# Exploring a nanobody interface with a YgiT-type zinc finger

The target is a YgiT-type zinc finger domain-containing protein. Its binding site combines the start of the chain with a later stretch of strand, loop and helix.

Target sequence: MLCMECGSTAEKGFTTDVTDLGNCLVIVRNVPCYKCTECNEIIYTADVVEHLEKIVESAKKMMQEISIIDYSKVAA

Starting nanobody: QLQLVESGGGLVQAGGSMRLSCAASGTYRISTMGWHRQAPGKQRELVAKIRYGGTSYDDSVKGRFTISRDNTKNTVYLQMNSLKVEDTAVYYCAAILEDDGDKFYWGQGTQVTVSS

Every structure here is a computed model, and every binding outcome is a prediction rather than a measurement. Each round mutates the incumbent, the best design so far, and is judged against it. Numbering is sequential along each chain and follows no antibody scheme. Target residues are labelled as such, and all others belong to the nanobody.

## The CDR loops along the target's N-terminus and strands

Q: In CDR3, Ala94 grazes target Met4, and Gly101 makes a backbone-to-backbone hydrogen bond with target Leu2. Is binding preserved in the Ala94→Ile + Gly101→Leu variant?

A: No, predicted binding is greatly reduced, and the starting design stays. The variant has no reliable placement on the target. Added bulk may crowd the interface, but either mutation could be responsible.

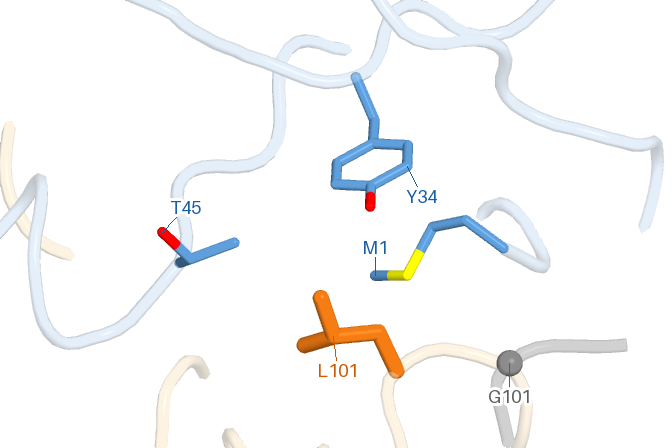
Gly101→Leu near target Met1, Tyr34 and Thr45, with the old residue in gray, the new in orange and the target's residues in blue. Here and below, any dashes link polar atoms that lie close in one sampled model; the text goes by what most predictions agree on, which may be fewer bonds.

Q: Ser31 of CDR1 rests against target Met1. Briefly: Ser31→Met and binding?

A: It is predicted to impair binding and is dropped. Methionine keeps the old contact and also reaches target Tyr34, Ile43, Tyr44 and Thr45. These contacts do not explain the decline, though a long side chain may fit awkwardly here.

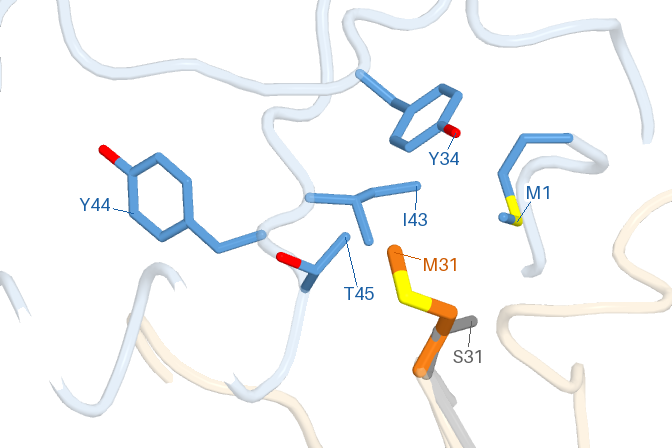
Ser31→Met with target Met1, Tyr34, Ile43, Tyr44 and Thr45.

Q: Thr32 of CDR1 lies against target Met4. Arg51 of CDR2 forms a salt bridge with target Glu41 and a hydrogen bond to the backbone of target Ile42. Does Thr32→Met + Arg51→His help or harm binding?

A: It harms predicted binding, so neither mutation is kept. The bound arrangement is uncertain. Histidine is shorter than arginine and usually neutral, while methionine needs more room than threonine, and either difference could matter.

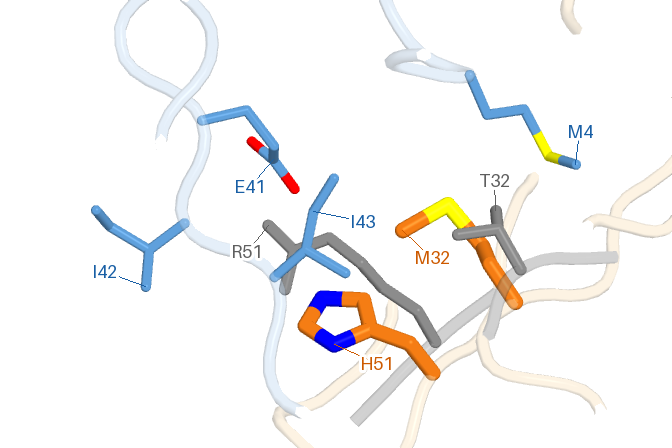
Thr32→Met + Arg51→His with target Met4, Glu41, Ile42 and Ile43.

Q: Gly34 of CDR1 only brushes target Met4. Tighter or looser binding after Gly34→Arg?

A: Much looser, by prediction, and the incumbent stands. No convincing complex emerges. There is probably no space for a long, charged side chain so close to the target's nonpolar methionine.

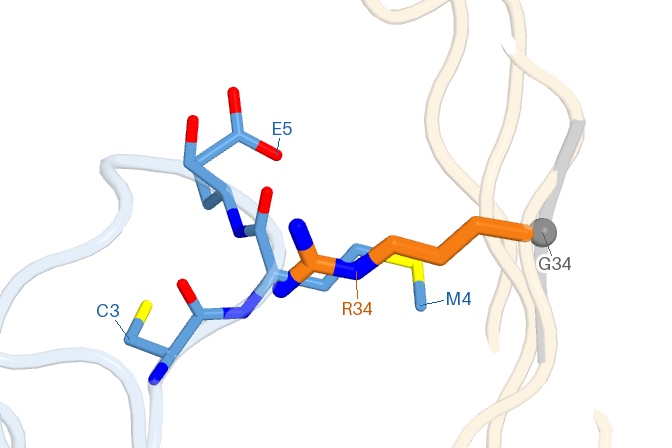
Gly34→Arg overlaid on the incumbent's pose, beside target Cys3, Met4 and Glu5.

Q: Thr32 presses against target Met4, which Ala94 touches lightly. How would you characterise the effect of Thr32→Gly + Ala94→Met?

A: Strongly unfavourable: predicted binding suffers, and the pair is discarded. The model offers no dependable contacts. Glycine may remove support for target Met4, or the new methionine may intrude on its space.

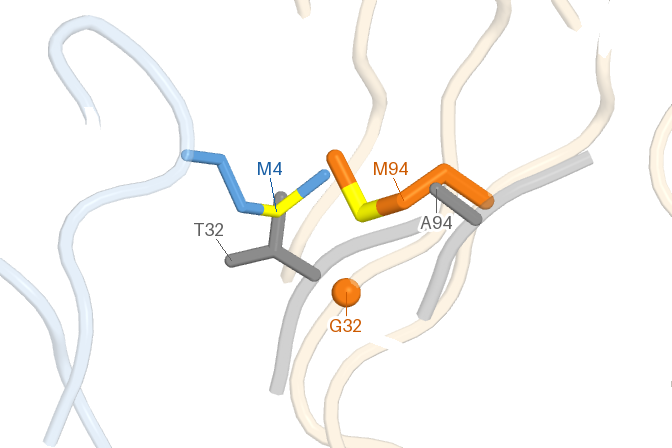
Thr32→Gly + Ala94→Met around target Met4.

## The target's strand, loop and helix

Q: Glu98 of CDR3 sits against target Thr45 and hydrogen-bonds to the backbone of target Ala46. Does Glu98→Pro improve binding, or is it a liability?

A: It is a serious predicted liability, so Glu98 stays. The variant cannot be placed with confidence. Proline lacks glutamate's hydrogen-bonding side chain and restricts the backbone, so it may both remove an anchor and reshape the loop.

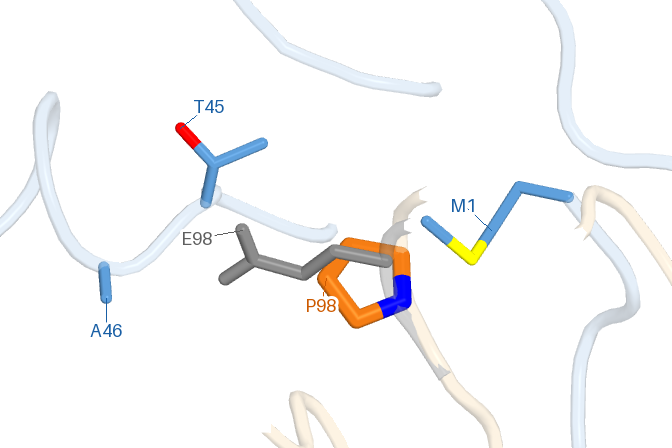
Glu98→Pro overlaid on the incumbent's pose, with target Met1, Thr45 and Ala46.

Q: Tyr52 of CDR2 lies across target Tyr44, Val49 and Glu53. Is binding preserved in the Tyr52→Asn variant?

A: Yes, predicted binding is essentially preserved, though the incumbent keeps its place. Asparagine hydrogen-bonds to the backbone of target Tyr44 and contacts target Tyr44, Ala46 and Val49. Elsewhere, Lys49 loses its packing against target Glu5. The new polar contact may offset the loss of the aromatic ring.

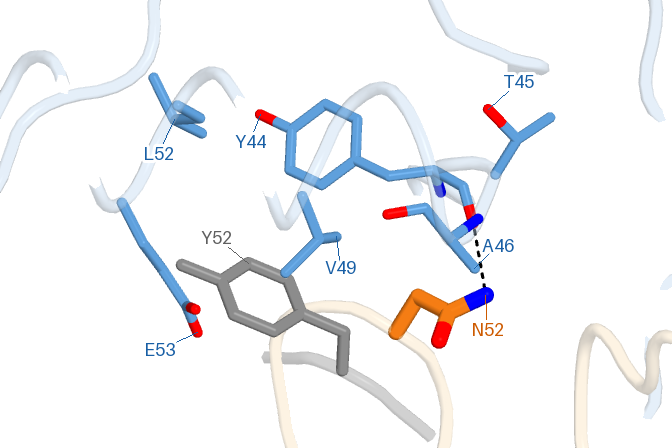
Tyr52→Asn with target Tyr44, Thr45, Ala46, Val49, Leu52 and Glu53.

Q: Arg51 pairs with target Glu41 and bonds to the backbone of target Ile42. Briefly: Arg51→Gln and binding?

A: It improves predicted binding, making this the new incumbent. Glutamine keeps the backbone bond and replaces the salt bridge with a hydrogen bond to target Glu41. Neighbouring Tyr52 gains contact with target Thr45 and Ala46 while leaving target Glu53. The smaller side chain may let CDR2 settle more comfortably, and a positive charge here seems dispensable.

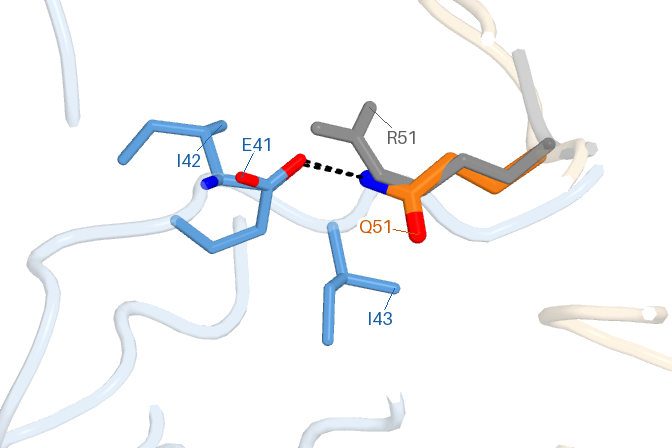
Arg51→Gln with target Glu41, Ile42 and Ile43.

## The surfaces around target Leu2 and Met4

Q: Thr32 contacts target Met4, and Phe104 of CDR3 covers target Leu2 and Met4. Put plainly, does Thr32→Ser + Phe104→Leu help or harm?

A: It harms modelled binding and is not carried forward. Serine still meets target Met4, but leucine only skims target Leu2 and Met4. Losing the broad aromatic face is a plausible cause, although the serine may contribute.

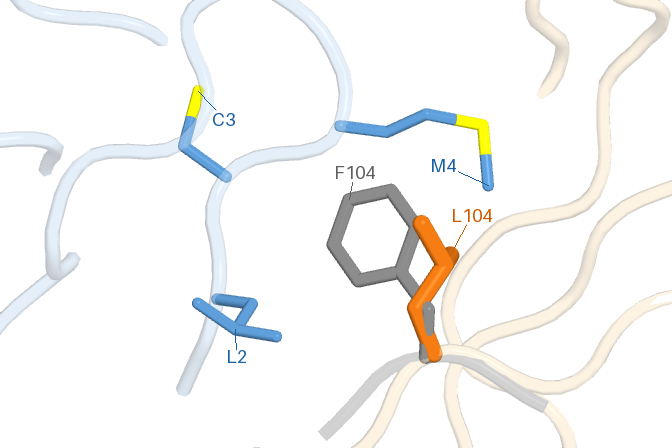
Phe104→Leu with target Leu2, Cys3 and Met4.

Q: Lys49 of CDR2 lies along target Met4 and Glu5 and forms salt bridges with target Glu5 and Glu41. Tyr52 now touches target Tyr44, Thr45, Ala46 and Val49. Tighter or looser after Lys49→Ala + Tyr52→Asn?

A: Far looser in the prediction, so the incumbent holds. No trustworthy pose is found. Tyr52→Asn alone is about neutral in the starting design, which points to the loss of lysine's charge and reach. That inference is tentative, because position 51 has since changed.

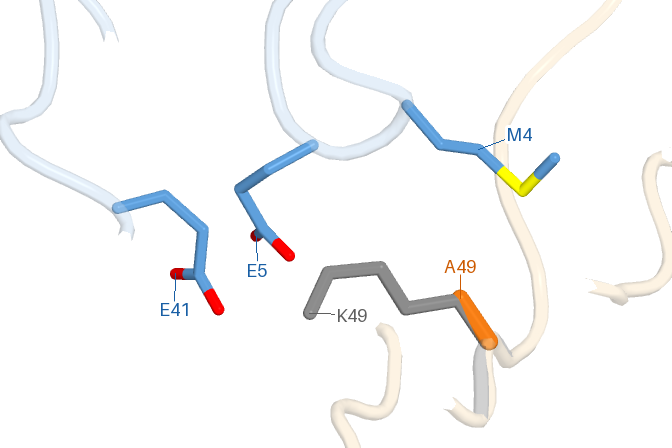
Lys49→Ala overlaid on the incumbent's pose, with target Met4, Glu5 and Glu41.

Q: Thr32 supports target Met4, while Gly101 pairs its backbone with that of target Leu2. How would you characterise Thr32→Ala + Gly101→Asp?

A: Very unfavourable: computed binding suffers, and both mutations are dropped. Alanine still contacts target Met4, and aspartate keeps the backbone bond while adding contact with target Met1. The contacts therefore leave the decline unexplained. A charge beside nonpolar residues, or lost glycine flexibility, might be costly.

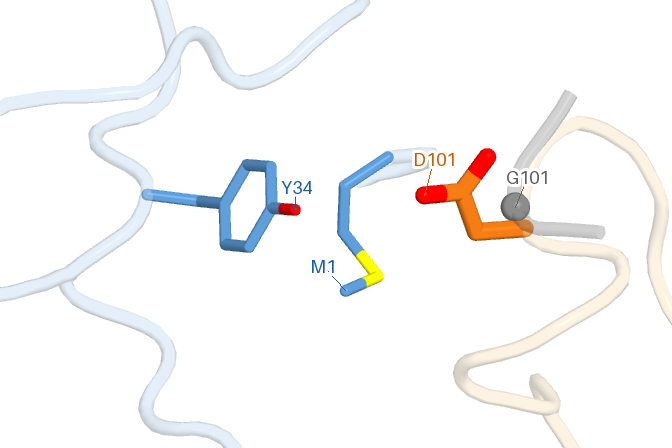
Gly101→Asp with target Met1 and Tyr34.

Q: Ser31 touches target Met1, and Gly101 bonds to the backbone of target Leu2. Does Ser31→Tyr + Gly101→Asp improve binding, or is it a liability?

A: It is predicted to be a major liability, leaving the incumbent unchanged. How this variant would dock is unclear. Both mutations enlarge small residues near the target's N-terminus, so crowding at either position is plausible.

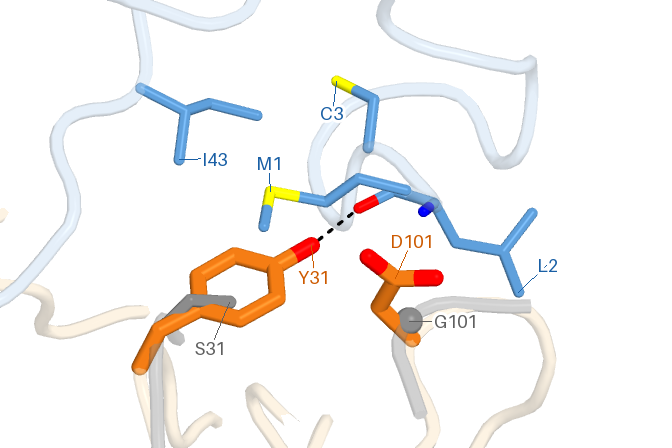
Ser31→Tyr + Gly101→Asp with target Met1, Leu2, Cys3 and Ile43.

## CDR2 and its partner loops

Q: Gly53 of CDR2 has no steady contact with the target, while Ile96 of CDR3 leans on target Leu2 and Met4. Is binding preserved in the Gly53→Ile + Ile96→Val variant?

A: Preserved and improved, according to the prediction, and both mutations enter the incumbent. Ile53 nestles against target Tyr44 and Val49. Val96 only grazes target Met1, Leu2 and Met4, and Gln51 loses its bond to the backbone of target Ile42. The new hydrophobic packing probably outweighs these losses, though neither mutation is tested alone.

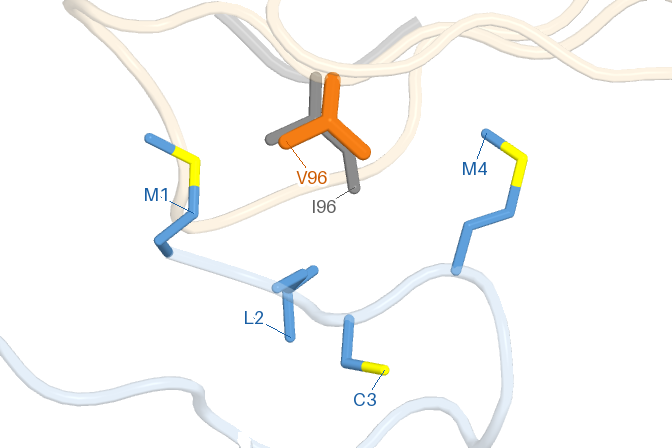
Ile96→Val with target Met1, Leu2, Cys3 and Met4.

Q: Asp102 of CDR3 makes only glancing contact with target Met1 and Leu2. Briefly: Asp102→Phe and binding?

A: It sharply impairs predicted binding, so Asp102 remains. The modelled complex is unreliable, and aspartate's slight contacts do not explain the loss. It may instead help shape the loop that carries Gly101.

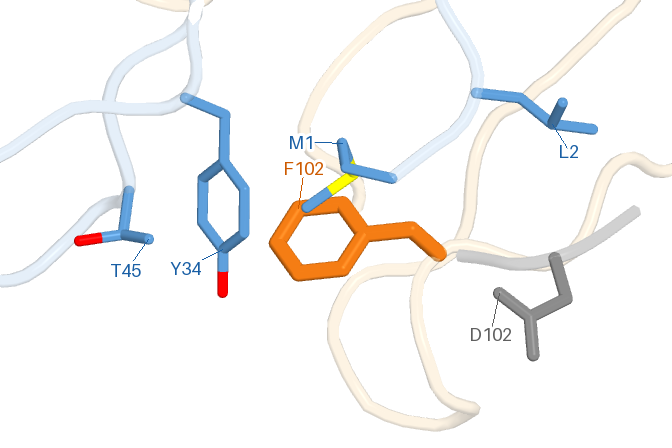
Asp102→Phe overlaid on the incumbent's pose, with target Met1, Leu2, Tyr34 and Thr45.

Q: Ser56 of CDR2 hydrogen-bonds to target Glu5, and Val96 brushes target Met1, Leu2 and Met4. Does Ser56→His + Val96→Tyr help or harm?

A: It harms predicted binding greatly and is set aside. No clear binding geometry emerges. Histidine may disrupt the serine's hydrogen bond, or tyrosine may overfill a space that accepts valine and isoleucine.

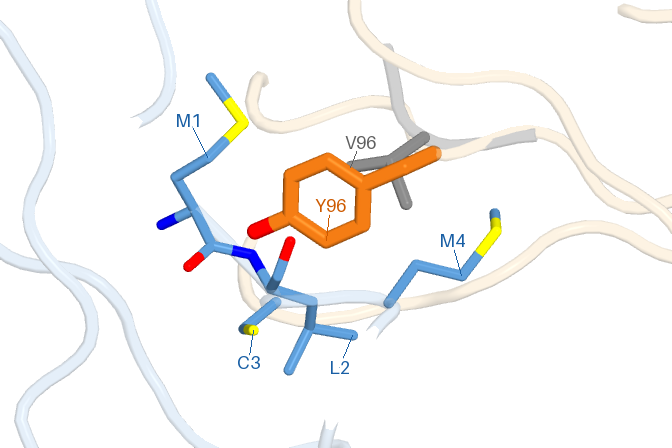
Val96→Tyr overlaid on the incumbent's pose, with target Met1, Leu2, Cys3 and Met4.

Q: Ser31 rests on target Met1, and Gln51 now sits just within reach of target Glu41, Ile42 and Ile43. Tighter or looser after Ser31→Ala + Gln51→Lys?

A: Tighter, as modelled, and this variant becomes the incumbent. Alanine keeps the contact with target Met1. Lysine lies against target Glu41, restoring the salt bridge there and the bond to the backbone of target Ile42. Those recovered interactions are a likely reason, although alanine may share the credit.

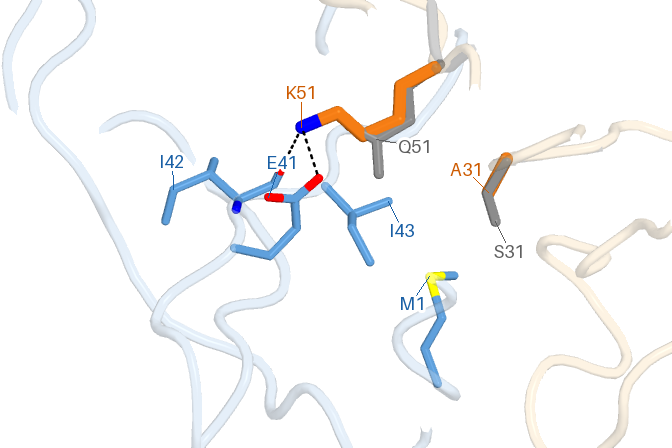
Ser31→Ala + Gln51→Lys with target Met1, Glu41, Ile42 and Ile43.

Q: Ala31 contacts target Met1, while Lys51 engages target Glu41 and Ile42. How would you characterise Ala31→Met + Lys51→Ile?

A: Strongly unfavourable: expected binding suffers, and the incumbent stays. Methionine spreads over target Met1, Tyr34, Ile43 and Thr45, while isoleucine scarcely reaches target Glu41 and Ile42. Both may contribute, since isoleucine cannot make lysine's polar bonds and Met31 alone sets the starting design back.

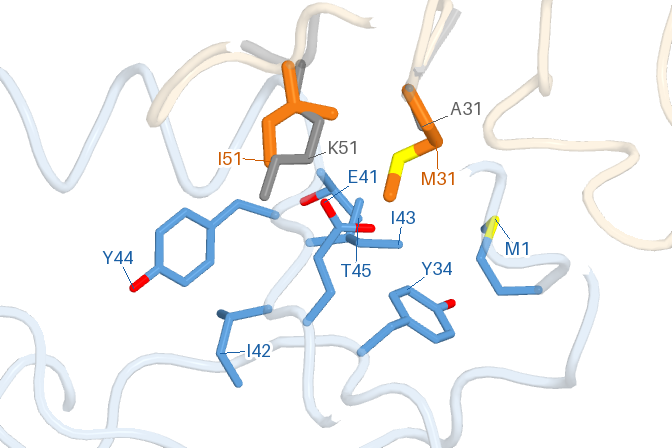
Ala31→Met + Lys51→Ile with target Met1, Tyr34 and Glu41 through Thr45.

## The whole interface

The best design overall carries Ser31→Ala + Arg51→Lys + Gly53→Ile + Ile96→Val, with position 51 passing through glutamine on the way. It is predicted to bind far better than the starting nanobody, and its interface is modelled with confidence.

Final sequence: QLQLVESGGGLVQAGGSMRLSCAASGTYRIATMGWHRQAPGKQRELVAKIKYIGTSYDDSVKGRFTISRDNTKNTVYLQMNSLKVEDTAVYYCAAVLEDDGDKFYWGQGTQVTVSS

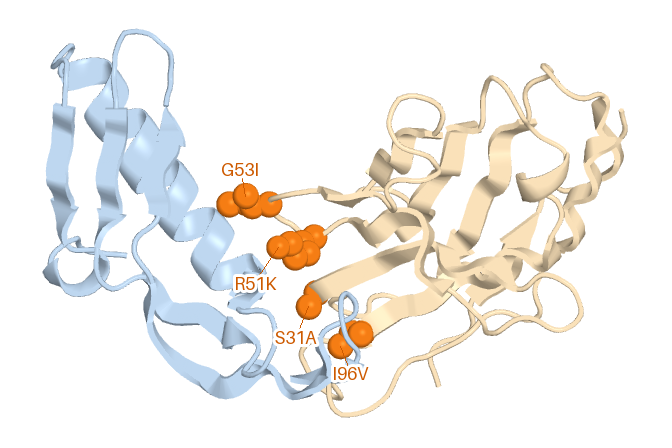
The final complex, with the target in pale blue, the nanobody in pale orange and the side chains that differ from the start as orange spheres.

The predictions favour a close-fitting cradle for target Met4, built from Thr32, Lys49, Phe104 and the framework residues His36 and Leu46. The aromatic Phe104 also covers target Leu2, whose backbone pairs with Gly101. On the helix side, they favour hydrophobic Ile53 against target Tyr44 and Val49, at least alongside Val96. Position 52 accepts tyrosine or asparagine in the starting design.

The target's acidic residues are met by positive or polar partners: Lys49 with target Glu5 and Glu41, Ser56 with target Glu5, and Arg29 with target Asp47. Position 51 appears to want a flexible hydrogen-bond donor, such as lysine or glutamine, facing target Glu41. Glu98 anchors CDR3 to the backbone of target Ala46.

The predictions argue against methionine at nanobody position 31, arginine at 34, proline at 98 and phenylalanine at 102. Paired mutations suggest, less firmly, keeping positions 94 and 101 small, keeping 96 aliphatic, and retaining Thr32, Lys49 and Phe104. Around the target's N-terminus, the models favour a snug fit over extra bulk, even when that bulk touches more of the target.